The target was the Topo IIA-type catalytic domain of type 2 DNA topoisomerase 6 subunit A from Haloarcula marismortui.

Target sequence: PDTEEAREQLIDLAADFYDQFADGEVPTMTIPTRTKSNIVFDEDEQVWVYGDRNSTRSAKTISGAEKILKAVYTIDFLSQQLEEDRSSTLRELYYLSESWDLDEAQFNTQDESNNLIEDLEIVSDVKREDFHMRPEESGA

Starting nanobody, numbered sequentially along the chain: QLQLVESGGGLVQAGGSLRLSCTASGSIFLAGWFRQGPGKEREFVAVIGGLGSITYYVDSVKGRFTISRDNAKNTLYLQMNSLKSEDTAVYYCAASDLRNLSRLYWGKGTRVTVSS

A model of the two together, with the target as the first chain:
């Protein structure tokens, strides 16, 4: 998949959130549960994939609202990054979020940004490299 | 409480253009435009993300309307080009406050009339 296809997936994800919000519904984000009990074998592709169990985030709680906010800001950031042909590491994303204009949209820990990028890969079926997320430089 | 004030509505000939503005009393997160035509229910028009990169439009306005925002001014815009009579409506700015993400705050609306 190329950059345009990756950006189209980001737009589709944002539209789903925006449609839910615009209709007065509580936005949700549903992803496969990442546990051993939710791994099944895909006979056609001959690989192991996540199955039917899902985790849902909801804006009905303060915690869920903050997760949705961070997700939507991150989706918008990745789209901007693709448009401008820039890239970032997961560590850079975490620190860049400190400049976002809503404090609640900023990541509190590195694990939050890492987990969100993993969630987006699963939901969009787009690899992080196609969102221009670079691997961390290894070796000090 | 978030306050939203729209401006820029008016009477315009078909094929013409108008630019709507919406100024918010504070920072806004999810923000967009809705409209309500005569005898119709209010419908979604456009929405824009917090950093201004991702936009989404109802199909009937795609390619003709452009949503944008200026976060330094807490202002949302809707550039409407190639206007048609079916675009006649009261246009409402809507935005969420972080504390009530499941609820929208609405402006009073600005009337757009497209004459043929």
């Amino acid at each position: 998949p190329d950059t345009e296809e990756a950006r189209e997936q980001l737009i589709d994800l944002a539209a789903d959130f925006y449609d839910q919000f615009a209709d007065g519904e509580v936005p949700t984000m549903t992803i496969p549960t990442r546990t051993k009990s939710n791994i099944v074998f895909d006979e056609d592709e001959q690989v192991w994939v996540y199955g039917d169990r899902n985790s849902t985030r909801s804006a009905k709680t303060i915690s869920g609202a903050e997760k949705i906010l961070k997700a939507v800001y991150t989706i918008d950031f990745l789209s901007q990054q693709l448009e401008e042909d820039r890239s970032s590491t997961l560590r850079e994303l975490y620190y860049l979020s400190e400049s976002w204009d809503l404090d609640e949209a900023q990541f509190n820990t590195q694990d939050e940004s890492n987990n969100l990028i993993e969630d987006l890969e699963i939901v969009s079926d787009v690899k992080r490299e196609d969102f221009h997320m670079r691997p961390e430089e290894s070796g000090a | 409480q978030l306050q939203l004030v729209e401006s820029g509505g008016g009477l315009v000939q078909a094929g013409g253009s108008l630019r709507l503005s919406c100024t918010a009393s504070g920072s806004i997160f999810l923000a967009g435009w809705f409209r309500q035509g005569p005898g119709k229910e209010r419908e979604f028009v456009a929405v824009i993300g917090g950093l201004g990169s991702i936009t989404y439009y109802v199909d009937s306005v795609k390619g003709r309307f452009t949503i944008s925002r200026d976060n330094a001014k807490n202002t949302l815009y809707l550039q409407m080009n190639s206007l048609k009579s079916e675009d006649t409506a009261v246009y409402y700015c809507a935005a969420s406050d972080l504390r009530n993400l499941s609820r929208l705050y609405w402006g009073k609306g600005t009337r757009v009339t497209v004459s043929s």

Every structure and every effect on binding described here was predicted by computation, not measured.

In the first round, I54->W ranked far lower than the starting design, which remained the parent. The binder's I54 had nestled among target L10, A14, I75, D76 and S79, with a backbone hydrogen bond to D76. The variant could not be placed reliably on the target; the indole was probably too bulky for this space between helices.

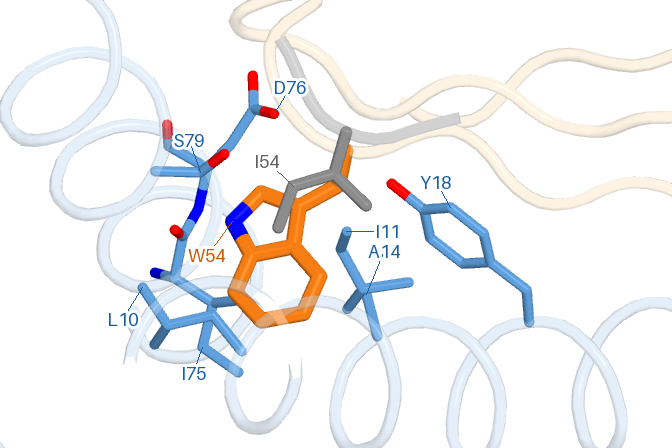
I54->W laid onto the parent's pose, with the old side chain in gray, the new one in orange and target residues, including L10, A14, I75 and D76, in blue. Throughout, dashed lines are the polar contacts of just the one model drawn; a bond that most other predictions lack is treated as absent in the text.

The second round tested F29->Y, and the predicted effect was negative. The parent's phenylalanine lay against target L69, V72, Y73 and L102, whereas the variant had no dependable pose. Tyrosine adds only a hydroxyl, which may have been costly to bury in this largely nonpolar patch.

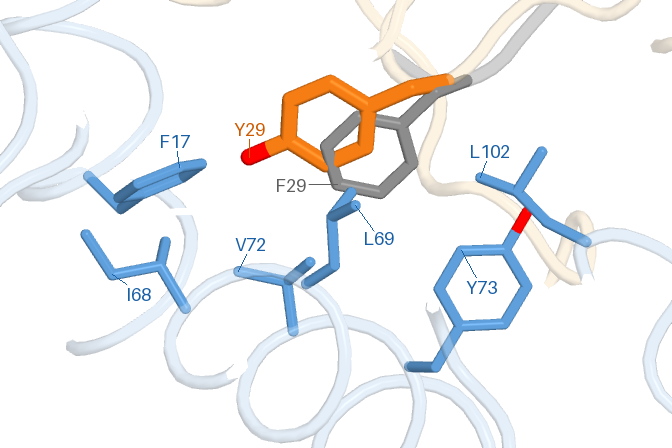
F29->Y beside target L69, V72, Y73 and L102.

V47->Q, in the third round, was predicted to destabilize the complex severely. The valine had rested against target Y18, and the position of the glutamine variant was uncertain. A longer, polar side chain was presumably a poor replacement for a compact hydrophobic contact with the ring.

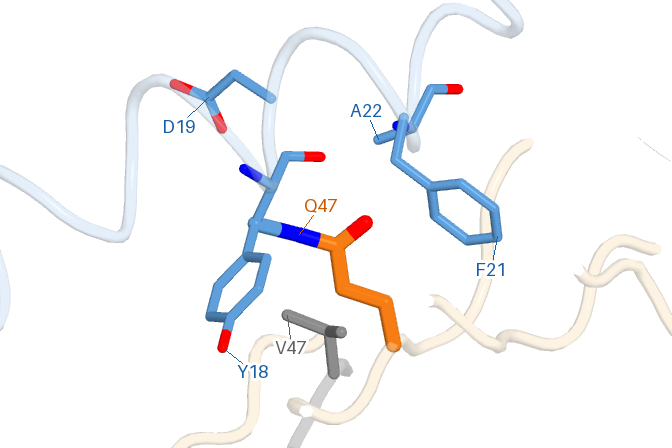
V47->Q with target Y18, D19, F21 and A22.

The fourth round, L30->A, gave a predicted loss. The binder's leucine had contacted target Y18 and F21. No trustworthy model of the new complex emerged, but a lone methyl group was probably too short to cover these aromatic residues.

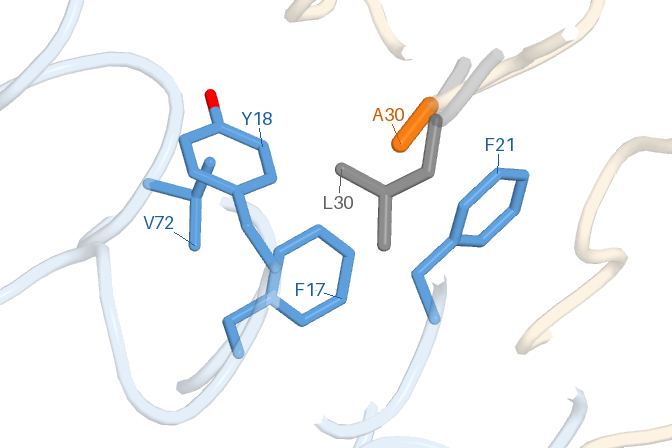
L30->A among target F17, Y18, F21 and V72.

In the fifth round, I54->R ranked lower, leaving the starting design as the parent. As with tryptophan, the binding mode was unresolved. Arginine would bring a long, charged side chain toward target L10, A14 and I75, so both substitutions suggested a site suited to a moderately sized aliphatic residue.

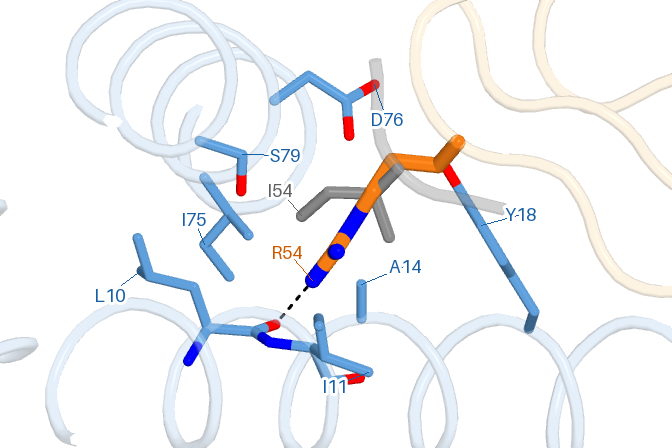
I54->R with target L10, A14, I75, D76 and S79.

The sixth round introduced G50->P, a large predicted gain that became the new parent. Glycine had only grazed target Y73 and D76, while proline packed against both and against V72. Elsewhere, binder I54 gained contact with target Y18 and binder L104 with target G24, while binder Y56 lost target D19. The ring probably filled vacant space against the helix, and may also have stiffened the binder's loop in a suitable shape.

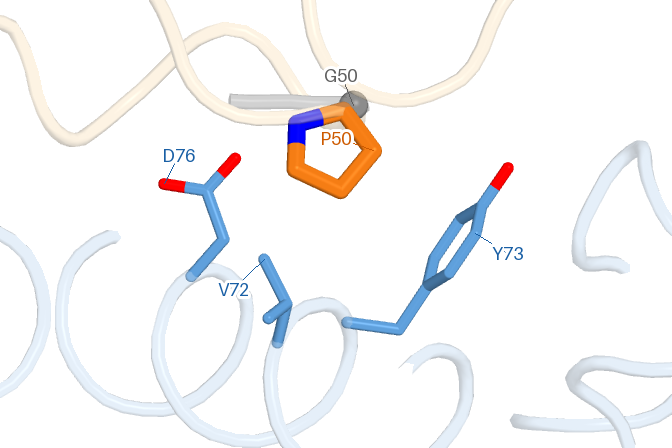
G50->P next to target V72, Y73 and D76.

S96->Q, in the seventh round, was predicted to stabilize the complex and was carried forward. Serine had scarcely reached target F21, whereas glutamine lay against it. Binder F34 also met target F21, binder L30 reached target F17, and the backbone of binder L51 bonded to target Q80, although binder L104 lost target G24. Fuller coverage of F21 by a longer side chain was a plausible source of the gain.

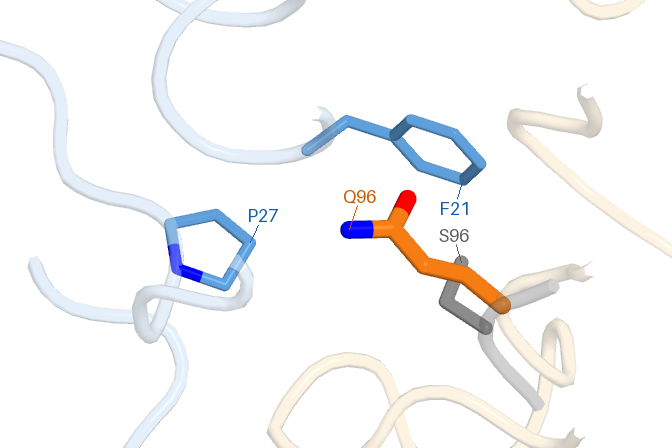
S96->Q with target F21 and P27.

In the eighth round, S53->N ranked about level with the parent and was not retained. The serine side chain had hydrogen-bonded to target S79, E83 and the backbone of Q80, and its own backbone to target R7 and D76. Asparagine kept only the D76 bond, added one to the backbone of D76, and lay against D76 and Q80. Binder L51 also lost its bond to target Q80. The serine's particular polar network therefore appeared replaceable.

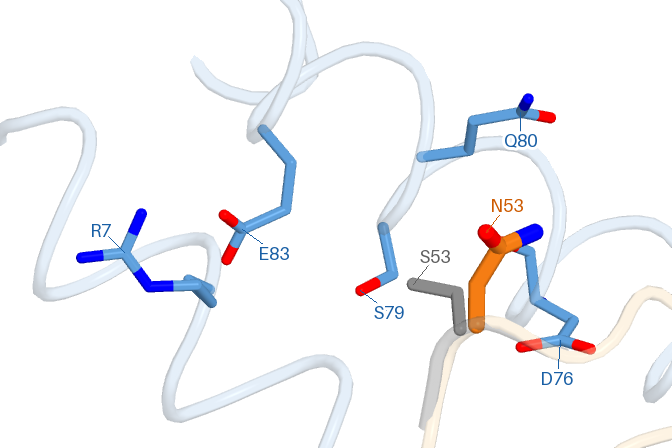
S53->N near target R7, D76, S79, Q80 and E83.

The ninth round tested I48->L, with an essentially neutral predicted effect, and isoleucine stayed. Both isomers merely brushed target Y18, so the change in branching probably had little bearing on the interface.

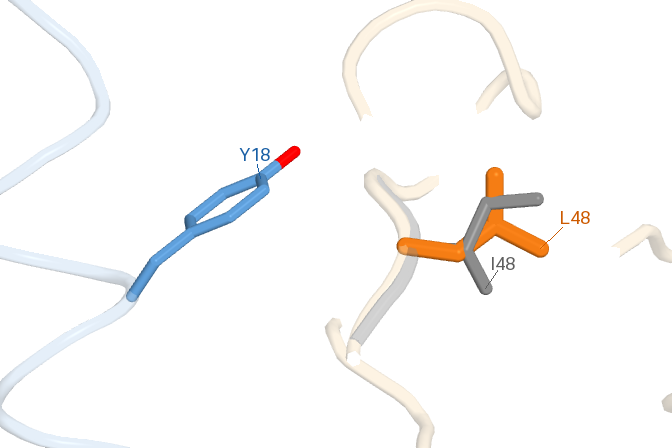
I48->L alongside target Y18.

Q96->K, in the tenth round, left the ranking about the same, and the parent kept its glutamine. Lysine preserved the contact with target F21 and added a hydrogen bond to the backbone of target E25. Binder L51 and L101 also picked up target W100 and P27, respectively. These additions brought no clear advantage, which suggested that what mattered at position 96 was enough length to reach F21.

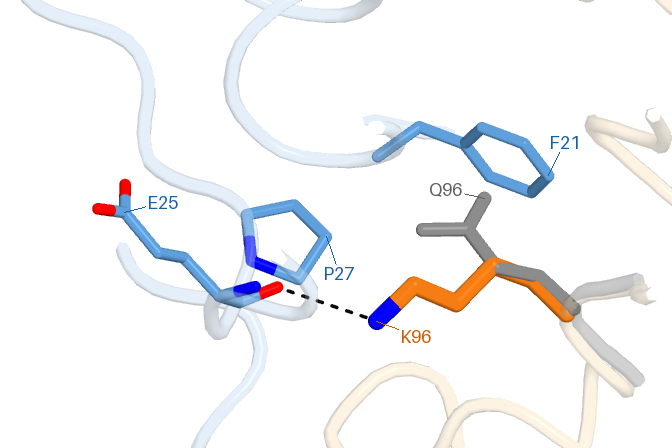
Q96->K with target F21, E25 and P27.

The eleventh round, L51->G, was predicted to destabilize the complex. Leucine had packed against target Y73, D76 and F77, with backbone hydrogen bonds to D76 and Q80; glycine retained only the bond to D76. Binder P50, S53 and I54 lost contacts with target D76, E83 and I11, respectively, although I54 gained packing against D76. Removing the side chain probably both uncovered the aromatic patch and loosened the loop.

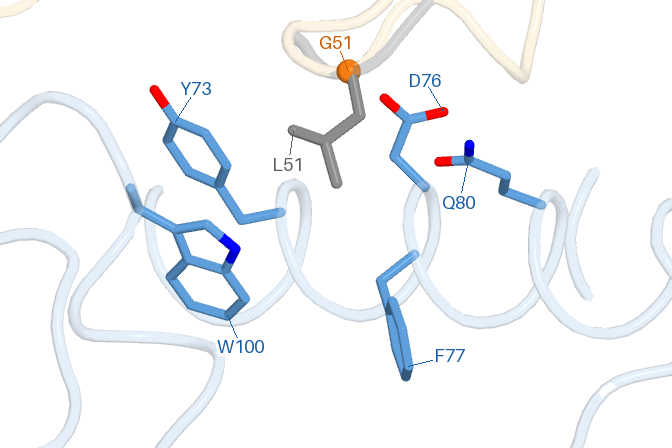
L51->G beside target Y73, D76, F77, Q80 and W100.

In the twelfth round, L98->A ranked higher and became the parent. Leucine had touched target Y73 and L102, whereas alanine sat against L69 and L102, and binder R99 lost its contact with target L102. The contacts did not readily explain the gain, though the smaller residue may have relieved crowding.

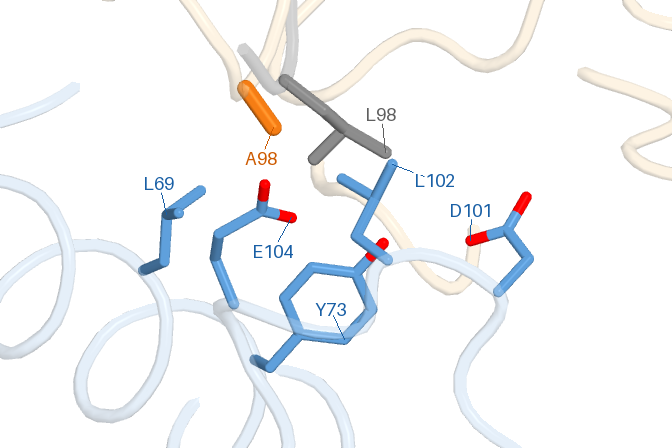
L98->A with target L69, Y73 and L102.

The thirteenth round tested L30->R, and the predicted effect was strongly negative. Arginine kept the leucine's contacts with target F17, Y18 and F21, reached V72 and hydrogen-bonded to the backbone of F17, while binder S53 lost its backbone bond to target R7. The cost of burying a charge among nonpolar side chains probably outweighed the added contacts. Together with the alanine variant, this pointed to a need for both size and hydrophobicity.

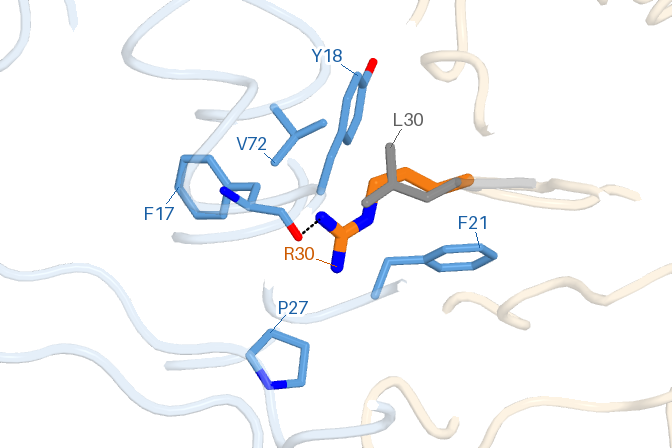
L30->R among target F17, Y18, F21 and V72.

L51->I, in the fourteenth round, produced no appreciable predicted change and was not adopted. Like leucine in this parent, isoleucine contacted target Y73, D76, F77 and W100 and bonded to D76 through its backbone. It exchanged the hydrogen bond to target Q80 for packing, and binder I54 gained packing against target D76. Set beside the glycine variant, this suggested that hydrophobic bulk mattered more here than exact shape.

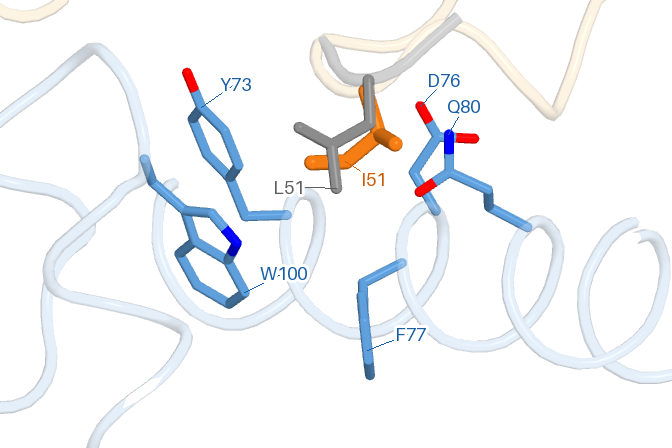
L51->I with target Y73, D76, F77, Q80 and W100.

In the fifteenth round, P50->N brought a predicted loss, and proline was kept. Of the proline's packing partners, target V72, Y73 and D76, asparagine still lay against Y73 alone, though it formed a backbone hydrogen bond to D76. Binder F29 lost target Y73, and binder L51 traded its bond to target Q80 for packing. New packing and a hydrogen bond between binder N71 and target D101 apparently did not compensate, consistent with a preference for the proline's rigid, nonpolar ring.

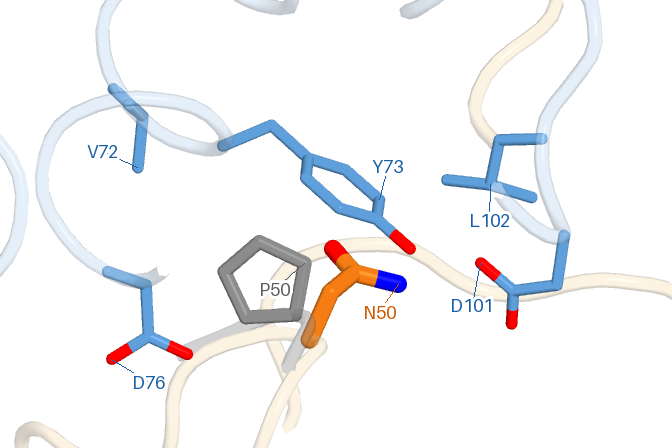
P50->N near target V72, Y73, D76 and D101.

The best design overall carried G50->P + S96->Q + L98->A. It ranked far higher than the starting nanobody, and its interface was predicted with confidence.

Final sequence: QLQLVESGGGLVQAGGSLRLSCTASGSIFLAGWFRQGPGKEREFVAVIGPLGSITYYVDSVKGRFTISRDNAKNTLYLQMNSLKSEDTAVYYCAAQDARNLSRLYWGKGTRVTVSS

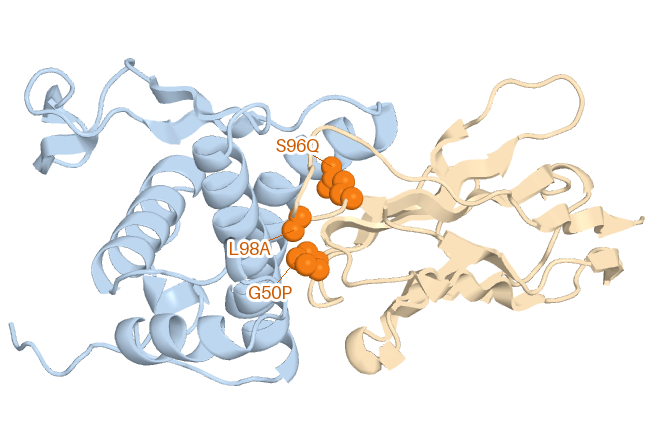
The whole final complex, with the target in pale blue, the binder in pale orange and the side chains that differ from the start as orange spheres.

Overall, the predictions favored a binder that covered the nonpolar faces of the target's helices with closely fitting side chains. One part of the interface rested on binder positions 50 to 54, whose backbone hydrogen bonds converged on target D76. Here the preferred residues were proline at 50 against target V72 and Y73, leucine or isoleucine at 51 against target Y73, F77 and W100, and isoleucine at 54 among target L10, A14 and I75. Position 53 accepted either serine or asparagine.

Around target Y18 and F21, the predictions favored leucine at binder position 30, valine at 47 and a long side chain, glutamine or lysine, at 96. Against target L69 and L102, they preferred phenylalanine to tyrosine at binder position 29, and alanine to leucine at 98. The changes to avoid in the binder were arginine at 30 or 54, added polarity at 29, 47 or 50, excess bulk at 54, and truncation at 30 or 51. Extra hydrogen bonds alone did not ensure a predicted gain.